# Designing a Helical Minibinder Against an HTH ArsR-Type Domain

The target is an HTH arsR-type domain-containing protein from Bacteroidota.

Target sequence: MSEELVNQNELEKAAFVLKTIAHPTRLAIIDYLGKVGRKSVSEISADLKLEQSLTSHHLSTMKLKGVLGSAREGKNMYYFLKLLEVTQILSCIDNCKLTFSIND

Starting binder, 74 residues: SSASAKQIRRLLRLKKKLKRALRKLAKVLRRFNRRRKKDGKPPSEEDLKELSDLAAEVADLLDEFEAEVKKAQG

The predicted pose of the binder on its target:
């Protein structure tokens, strides 16, 4: 009972994160920030060769949904990875810890 | 409120689909990590699309499973 309820909450969180990151441009940004740590909008768009307004849109959306965080330093807003639910999902899969049974 | 036999069969089928999709996603992610460590290169556009499509598939299956659980409880 309680294990099933906890697993269902974990499934809901996993779906939310997966929906947020299920976009090629967002995945490119996430991979990049995982490597470099934190960067401003202009640095991200320049390095990934993306249009700046598009980059800003993806960054703000991912921040709003909790995947990224941001910090202001001087006149610049810097973005960084805040939540790595994909890594946690991979760990659950490798260990077969996700439970979907309703018959508990 | 116990689920009907039909509802249980649907949930088991969705669980099997979800496990398969999650294993595919994990396999793709492990492949990307190995290539990144070996080559240092960012993922290709095709690799990112593959991962994106798989992530969307898993998310859709999770939503279907949750919806079916709610039906079984009603």
């Amino acid at each position: 009972m309680s294990e099933e309820l906890v697993n269902q909450n974990e499934l809901e969180k996993a779906a939310f994160v997966l929906k947020t990151i299920a976009h090629p441009t967002r995945l490119a940004i996430i991979d990049y920030l995982g490597k470099v740590g934190r960067k401003s909008v202009s640095e991200i768009s320049a390095d990934l060769k993306l249009e700046q307004s598009l980059t800003s849109h993806h960054l703000s959306t991912m921040k709003l949904k909790g995947v990224l965080g941001s910090a202001r330093e001087g006149k610049n807003m810097y973005y960084f990875l805040k939540l790595l639910e994909v890594t946690q999902i991979l760990s659950c899969i490798d260990n077969c810890k996700l439970t979907f049974s309703i018959n508990d | 409120s116990s689920a009907s036999a039909k509802q249980i069969r649907r949930l088991l089928r969705l669980k099997k689909k979800l496990k398969r999709a999650l294993r595919k996603l994990a396999k793709v992610l492990r492949r990307f990590n190995r290539r990144r460590k070996k080559d240092g290169k960012p993922p290709s556009e095709e690799d990112l699309k593959e991962l994106s499509d798989l992530a969307a598939e898993v998310a859709d299956l999770l939503d279907e499973f949750e919806a079916e659980v709610k039906k079984a409880q009603g």

Every structure and every change in binding described here was computed, not measured in an experiment.

## Step 1: G40N/L48I

This step paired a loop mutation, G40N, with a helix 2 mutation, L48I. In the starting binder, G40 only grazed the target's K35, while L48 packed against the target's P24, L27 and A28. The double mutant is predicted to be strongly deleterious, and the working design stayed as it was. The model could not place the variant reliably, so its new contacts cannot be read. Isoleucine is as oily as leucine but branches closer to the backbone, which may suit this surface less well. Because G40N came along, the loss cannot be assigned to either mutation.

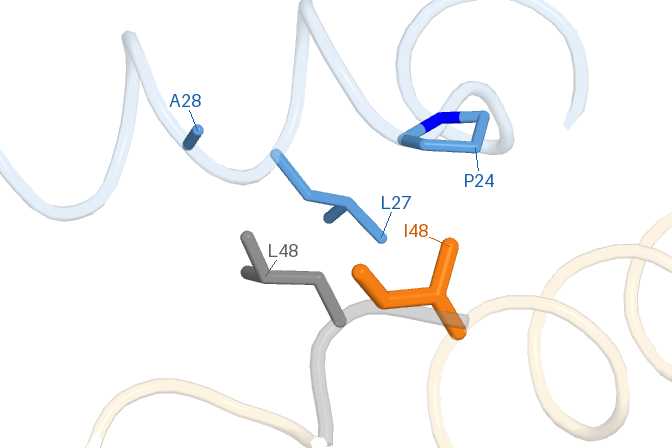
Close-up of L48I, with the old side chain in gray, the new one in orange and the target's P24, L27 and A28 in blue. Throughout, dashed lines are the polar contacts of just the one model drawn; the text counts only contacts that most of the models share.

## Step 2: A59Y

A59 sits in helix 2, where its small methyl group packed against the target's L18 and K19. The mutation A59Y put a large aromatic ring in its place. Predicted binding is far weaker, so A59 was kept. No dependable arrangement of the complex emerged for the variant. The likely reason is size: a tyrosine needs much more room than an alanine, and a helix lying close to the target may have none to give.

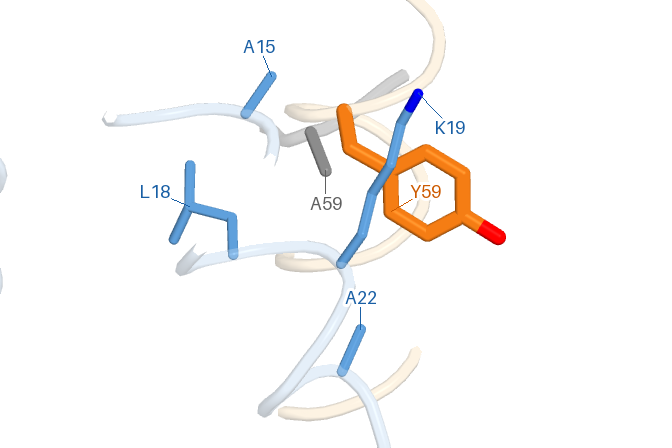
Close-up of A59Y with the target's A15, L18, K19 and A22.

## Step 3: A56M

One turn before A59 on helix 2, A56 made only marginal contact with the target's A22. A56M replaced it with a long, flexible, nonpolar side chain. The mutation is predicted to be beneficial, and M56 was carried into the working design. The methionine now packed properly against A22. It probably helps by covering nonpolar surface that the shorter alanine could not reach.

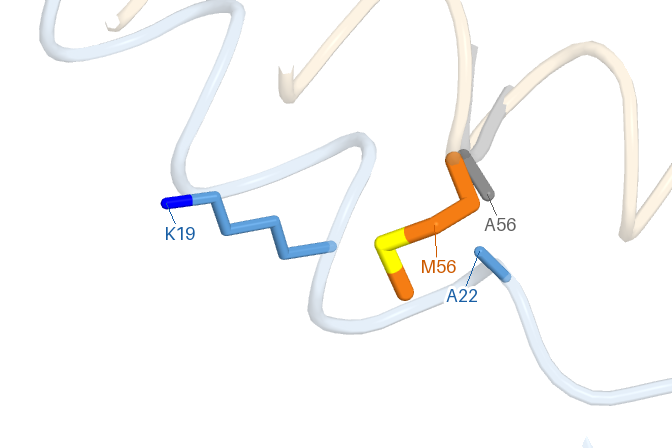
Close-up of A56M with the target's K19 and A22.

## Step 4: R36Q

R36, in helix 1, formed a salt bridge with the target's D31 and also lay against its K35. R36Q kept a polar side chain but removed the positive charge. By the score the variant is inferior to the working design, which retained R36. Q36 was modelled with a hydrogen bond to D31 and still touched K35, while the binder's L29 gained a contact with I93. A plausible reading is that a neutral hydrogen bond did not fully replace the attraction between opposite charges.

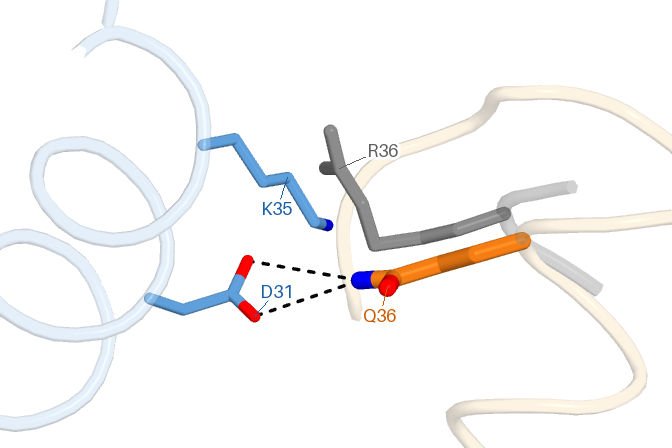
Close-up of R36Q with the target's D31 and K35.

## Step 5: L51Q/A59V

Both mutations fell in helix 2. L51 packed on the target's L27, and A59, in the current model, on A15 and K19. L51Q introduced a polar side chain, and A59V a bulkier nonpolar one. Together they are predicted to be severely damaging, and neither was kept. The variant's placement was too uncertain to show what replaced the old contacts. Glutamine's polarity beside L27 and valine's extra bulk at 59 are both reasonable suspects, but the pair does not separate them.

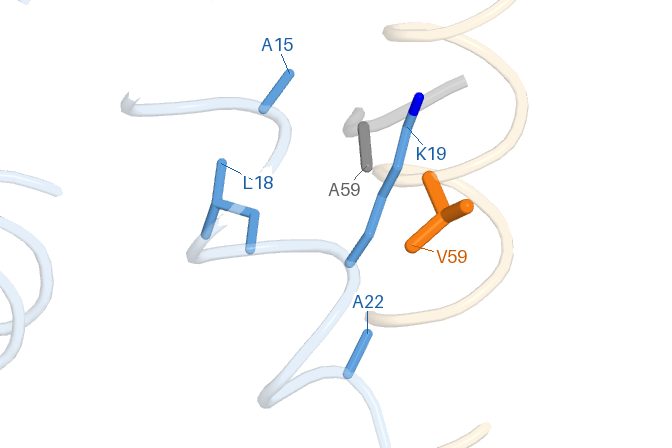
Close-up of A59V with the target's A15, L18, K19 and A22.

## Step 6: S2P/L62I

S2, near the start of the chain, had no lasting contact with the target. L62, in helix 2, packed on the target's A14, A15 and F100. The step combined S2P with L62I. The pair is predicted to improve binding, and both mutations joined the working design. P2 still made no lasting contact, whereas I62 packed on L11 and A15. Nearby, E66 gained a hydrogen bond to the backbone of the target's E12 and packed against that residue. The visible changes lie around position 62, where isoleucine keeps the surface nonpolar, but S2P was not tested alone and may have contributed.

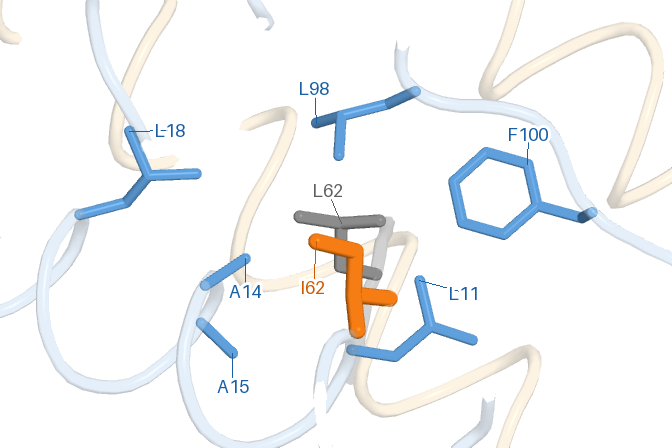
Close-up of L62I with the target's L11, A14, A15, L18, L98 and F100.

## Step 7: L18E/V58P

The binder's L18, in helix 1, packed on the target's F100, and V58, in helix 2, packed on the target's own L18. L18E brought in a negative charge, and V58P brought in proline. The double mutant is predicted to be highly deleterious, so the working design did not change. E18 only brushed the target's L11, and P58 had little contact with the target's L18. K15 also lost its packing on F100, though A59 and E66 picked up contacts elsewhere. Glutamate is a poor match for oily neighbors, and proline tends to disrupt a helix; either could account for the loss.

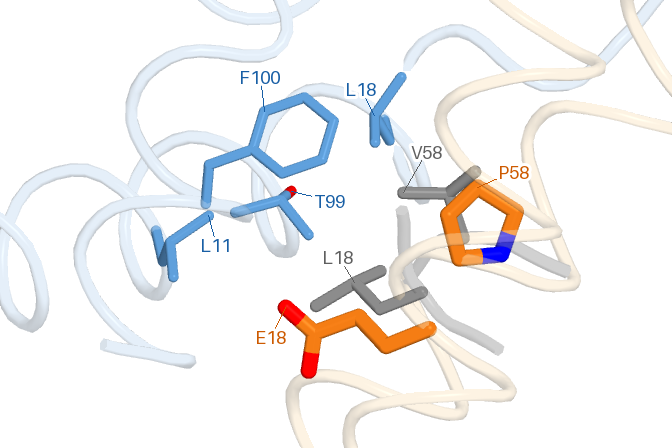
Close-up of L18E and V58P with the target's L11, L18, T99 and F100.

## Step 8: R36Y/I62D

R36 held its salt bridge with the target's D31, and I62 packed on the target's L11 and A15. R36Y exchanged the charge for an aromatic ring, while I62D exchanged an oily side chain for an acidic one. Predicted binding is much weaker, and both original residues stayed. The variant had no trustworthy position on the target. An acidic group beside L11 and A15 would be expected to fit badly, but losing the charge at 36 may also have mattered.

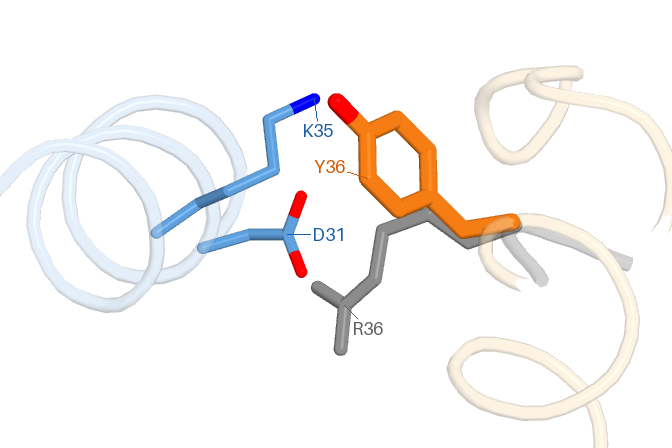
Close-up of R36Y, laid onto the earlier design's pose, with the target's D31 and K35.

## Step 9: L48N/L51V

These two helix 2 leucines both faced the target: L48 packed on P24, L27 and A28, and L51 on L27. L48N substituted a polar side chain, and L51V a shorter nonpolar one. The combination is strongly inferior by the score, leaving both leucines in place. Again, the computed complex was too uncertain to reveal new contacts. The change probably cost nonpolar packing, through asparagine's polarity, valine's smaller size or both.

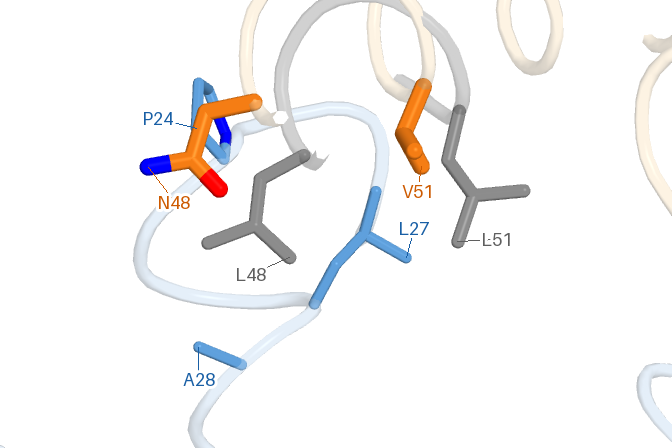
Close-up of L48N and L51V with the target's P24, L27 and A28.

## Step 10: L51I/I62E

L51 packed on the target's L27, and I62 on L11 and A15. L51I was a mild change of shape, while I62E placed a negative charge in a nonpolar setting. This pair is predicted to impair binding severely, and it was not adopted. The model settled on no reliable arrangement. The charge at 62 is the more drastic chemical change and the likelier cause, though L51I cannot be cleared.

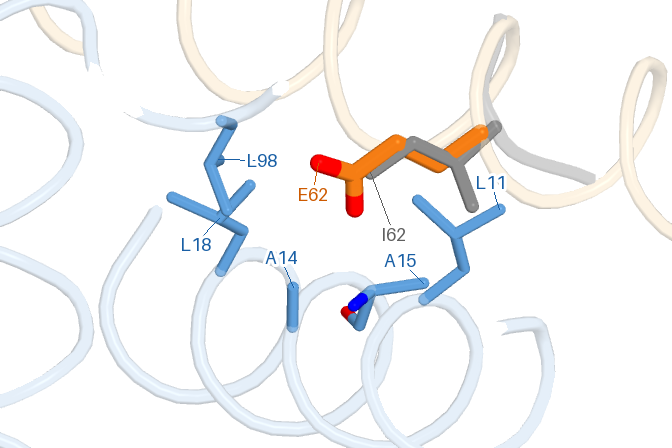
Close-up of I62E, laid onto the earlier design's pose, with the target's L11, A14, A15, L18 and L98.

## Step 11: A59G/F65M

A59 packed on the target's A15 and K19; F65, further along helix 2, packed on F100 and I102. A59G removed a methyl group, and F65M swapped an aromatic ring for a flexible nonpolar chain. The double mutant is predicted to be neutral, so the working design kept A59 and F65. G59 had only light contact with A15, L18 and K19, while M65 stayed on F100. D60 gained a salt bridge with the target's K19. Both replacements avoid adding bulk at 59 or polarity at 65, which may be why they were tolerated together.

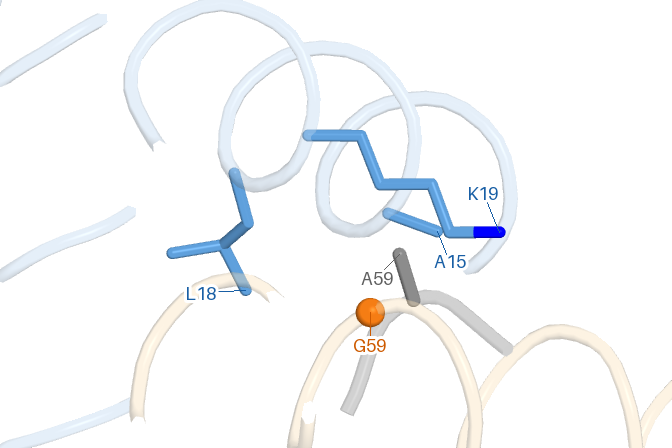
Close-up of A59G with the target's A15, L18 and K19.

## Step 12: L22F

L22, in helix 1, packed on the target's L98. L22F kept the position nonpolar but made it larger and aromatic. Its predicted effect is close to nil, and L22 was retained. The binder shifted on the target: F22 packed on I93, while K15 and L18 lost their contacts with F100. The new aromatic contact may have been offset by those losses.

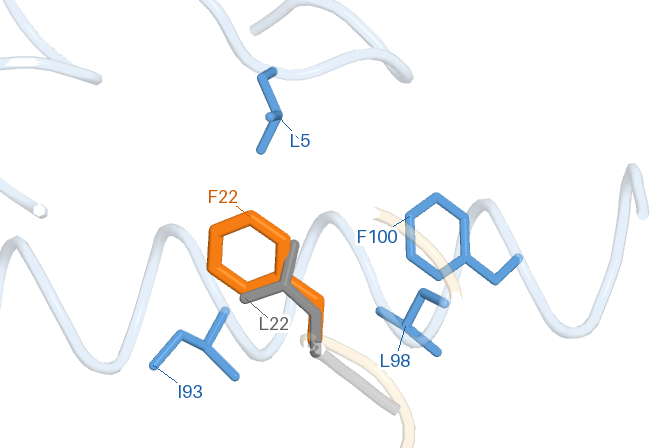
Close-up of L22F with the target's L5, I93, L98 and F100.

## Step 13: K15R/L22M

Two helix 1 positions changed together. K15 packed on the target's F100 and hydrogen-bonded to its backbone; L22 packed on L98. K15R preserved the positive charge, and L22M supplied a more flexible nonpolar chain. The pair is predicted to be advantageous, and both mutations entered the working design. R15 packed on L98 and F100, and M22 on I93 and L98. L11 gained F100, K19 gained L98, and L18 moved from F100 to L98, while E66 lost its contacts with E12. Methionine's flexibility may have helped it reach both I93 and L98, but the gain belongs to the pair.

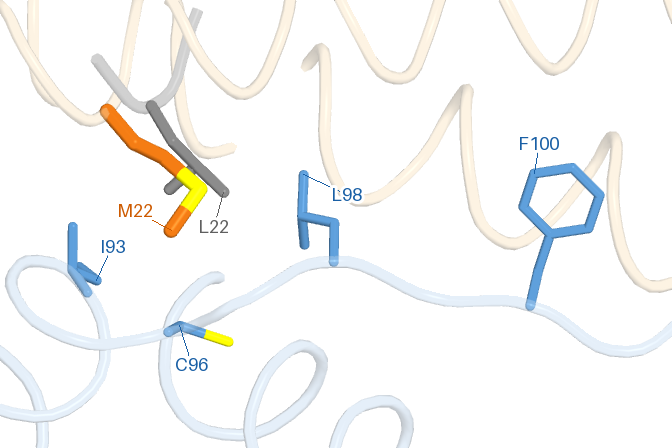
Close-up of L22M with the target's I93, C96, L98 and F100.

## Step 14: R36Q

The mutation from step 4 was now made in the newer background, where R36 again bridged to the target's D31 and packed on K35. This time R36Q is predicted to be neutral, and R36 remained. Q36 kept K35 but lost its partner D31, while M22 gained a contact with C96. The contacts do not explain why the mutation was tolerated here and not earlier. The value of this charge appears to depend on the rest of the design.

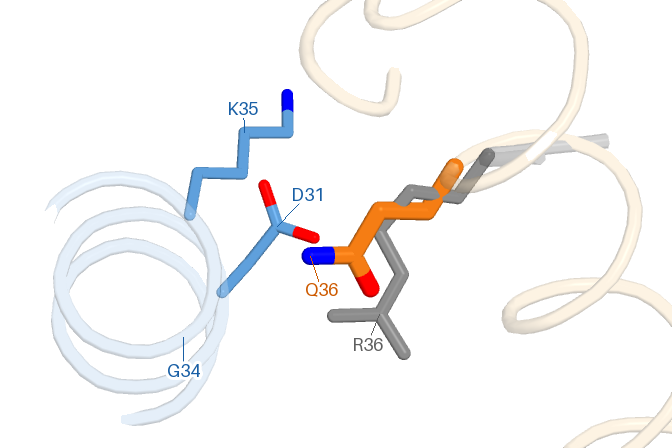
Close-up of R36Q with the target's D31, G34 and K35.

## Step 15: R15K/E57R

R15 packed on the target's L98 and F100, while E57, in helix 2, had no stable partner there. R15K restored the original lysine, and E57R reversed a charge. Predicted binding is essentially unchanged, and neither mutation was carried forward. K15 kept L98 but not F100, R57 found no stable partner, and two small contacts made by L25 and A72 disappeared. Lysine and arginine are both long and positively charged, which may make them nearly interchangeable here, unless E57R masked a difference.

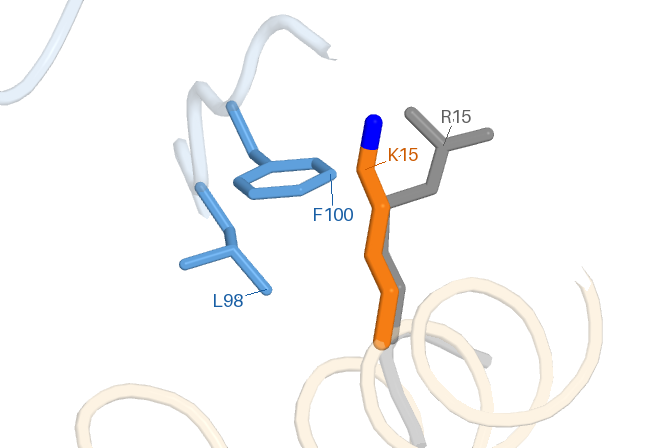
Close-up of R15K with the target's L98 and F100.

## Step 16: R15Y

With R15 still packed on the target's L98 and F100, R15Y replaced its long charged chain with an aromatic ring. The mutation is predicted to be highly damaging, and R15 stayed. Y15 settled into no lasting contact, and the binder shifted. L11 and F65 lost F100, and L25 lost the target's L18. Since lysine had been tolerated here, the loss may reflect the missing positive charge or the stiffer side chain.

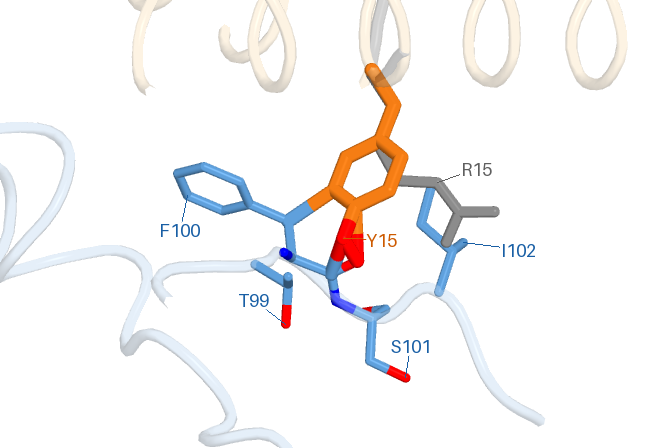
Close-up of R15Y, with the old binder laid onto the new pose, and the target's T99, F100, S101 and I102.

## Step 17: R36Q/S52A

R36 retained its salt bridge with the target's D31 and its packing on K35. S52, in helix 2, hydrogen-bonded to the backbone of A22 and H23 and packed on A22, H23 and P24. R36Q was combined with S52A, which removes the serine's hydroxyl group. The double mutant is predicted to be tolerated, with no gain to justify adopting it. Q36 kept only K35, and A52 kept all three packing contacts without the hydrogen bonds. Alanine's similar size may preserve the close fit, making the lost hydroxyl inexpensive.

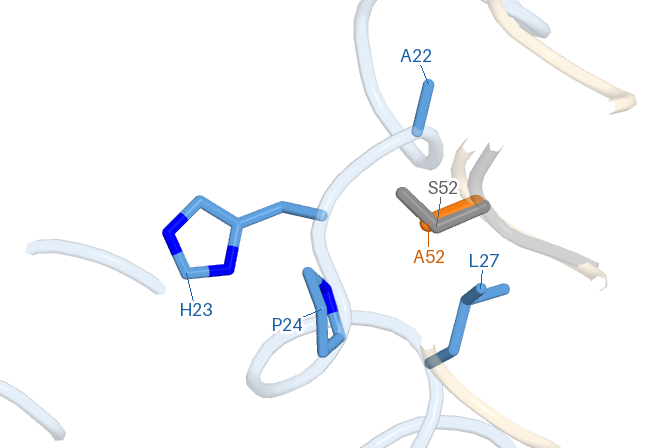
Close-up of S52A with the target's A22, H23, P24 and L27.

## Step 18: L29I/Q73E

L29, in helix 1, packed on the target's L90, and Q73, near the end of helix 2, hydrogen-bonded to the backbone of S101. L29I altered the shape of a nonpolar side chain, while Q73E added a negative charge. The score puts the pair level with the working design, which was left unchanged. I29 lost its stable contact, and E73 merely skimmed Q8. R36, V69 and A72 each lost a packing contact, while E66 gained one with E12. These contacts may contribute little individually, although compensation between the two mutations is possible.

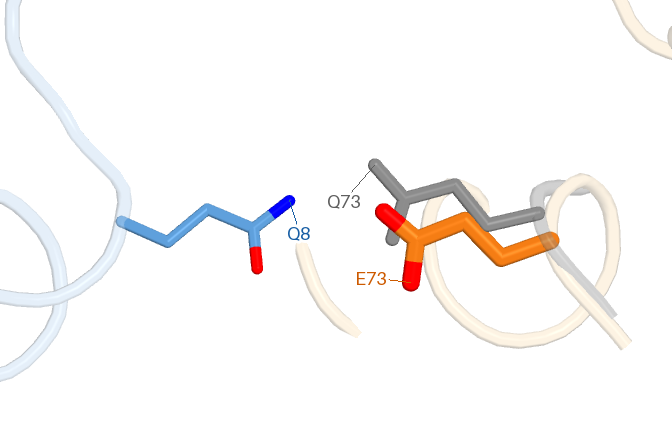
Close-up of Q73E, with the old binder laid onto the new pose, and the target's Q8.

## The Resulting Design

The best design overall is the one reached at step 13. It carries S2P, K15R, L22M, A56M and L62I, and its predicted binding is far stronger than that of the starting binder.

Final binder: SPASAKQIRRLLRLRKKLKRAMRKLAKVLRRFNRRRKKDGKPPSEEDLKELSDLAMEVADLIDEFEAEVKKAQG

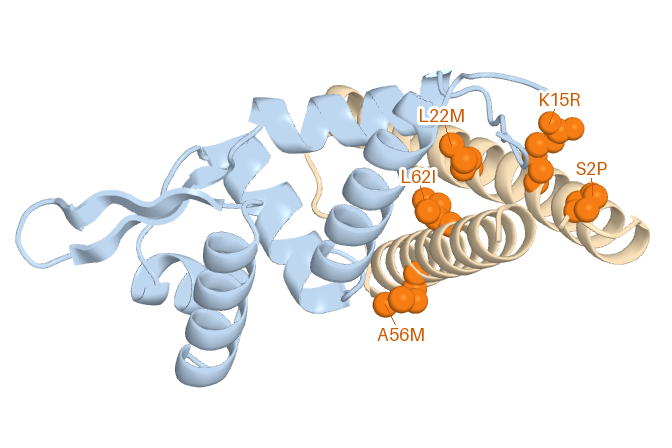
The whole final complex, with the target in pale blue, the binder in pale orange and the side chains that differ from the start as orange spheres.

## What This Target Wants from a Binder

The predictions favor two helices that present a mostly nonpolar face, with charges placed around it. On helix 2, L48 and L51 cover the target's P24, L27 and A28. Every variant that changed either leucine fared far worse, but always with a second mutation present, so keeping both is a cautious choice rather than a proven need.

Position 59 favors a small residue. Tyrosine alone was predicted to be very damaging, and valine failed alongside L51Q, while glycine was tolerated alongside F65M. Position 56, by contrast, has room for methionine, the one gain traced to a single mutation. Position 62 favors a nonpolar side chain beside L11 and A15; both acidic replacements accompanied large losses, though each had a partner.

On helix 1, position 15 favors a long, positively charged residue near L98 and F100, and tyrosine is best avoided. Position 22 accepts leucine, phenylalanine or methionine; methionine was part of the best pair. The binder's L18 also serves this nonpolar patch, and glutamate there is a poor bet, although it was tested only with V58P. That same test advises caution about proline within helix 2.

Polar contacts look more negotiable. R36 can pair with D31, but its predicted value changed with the background, and S52 could lose its hydroxyl at little apparent cost. The salt bridges from R30 to the target's D94 and from D63 to its K19 remain sensible features to keep, but no mutation tested them.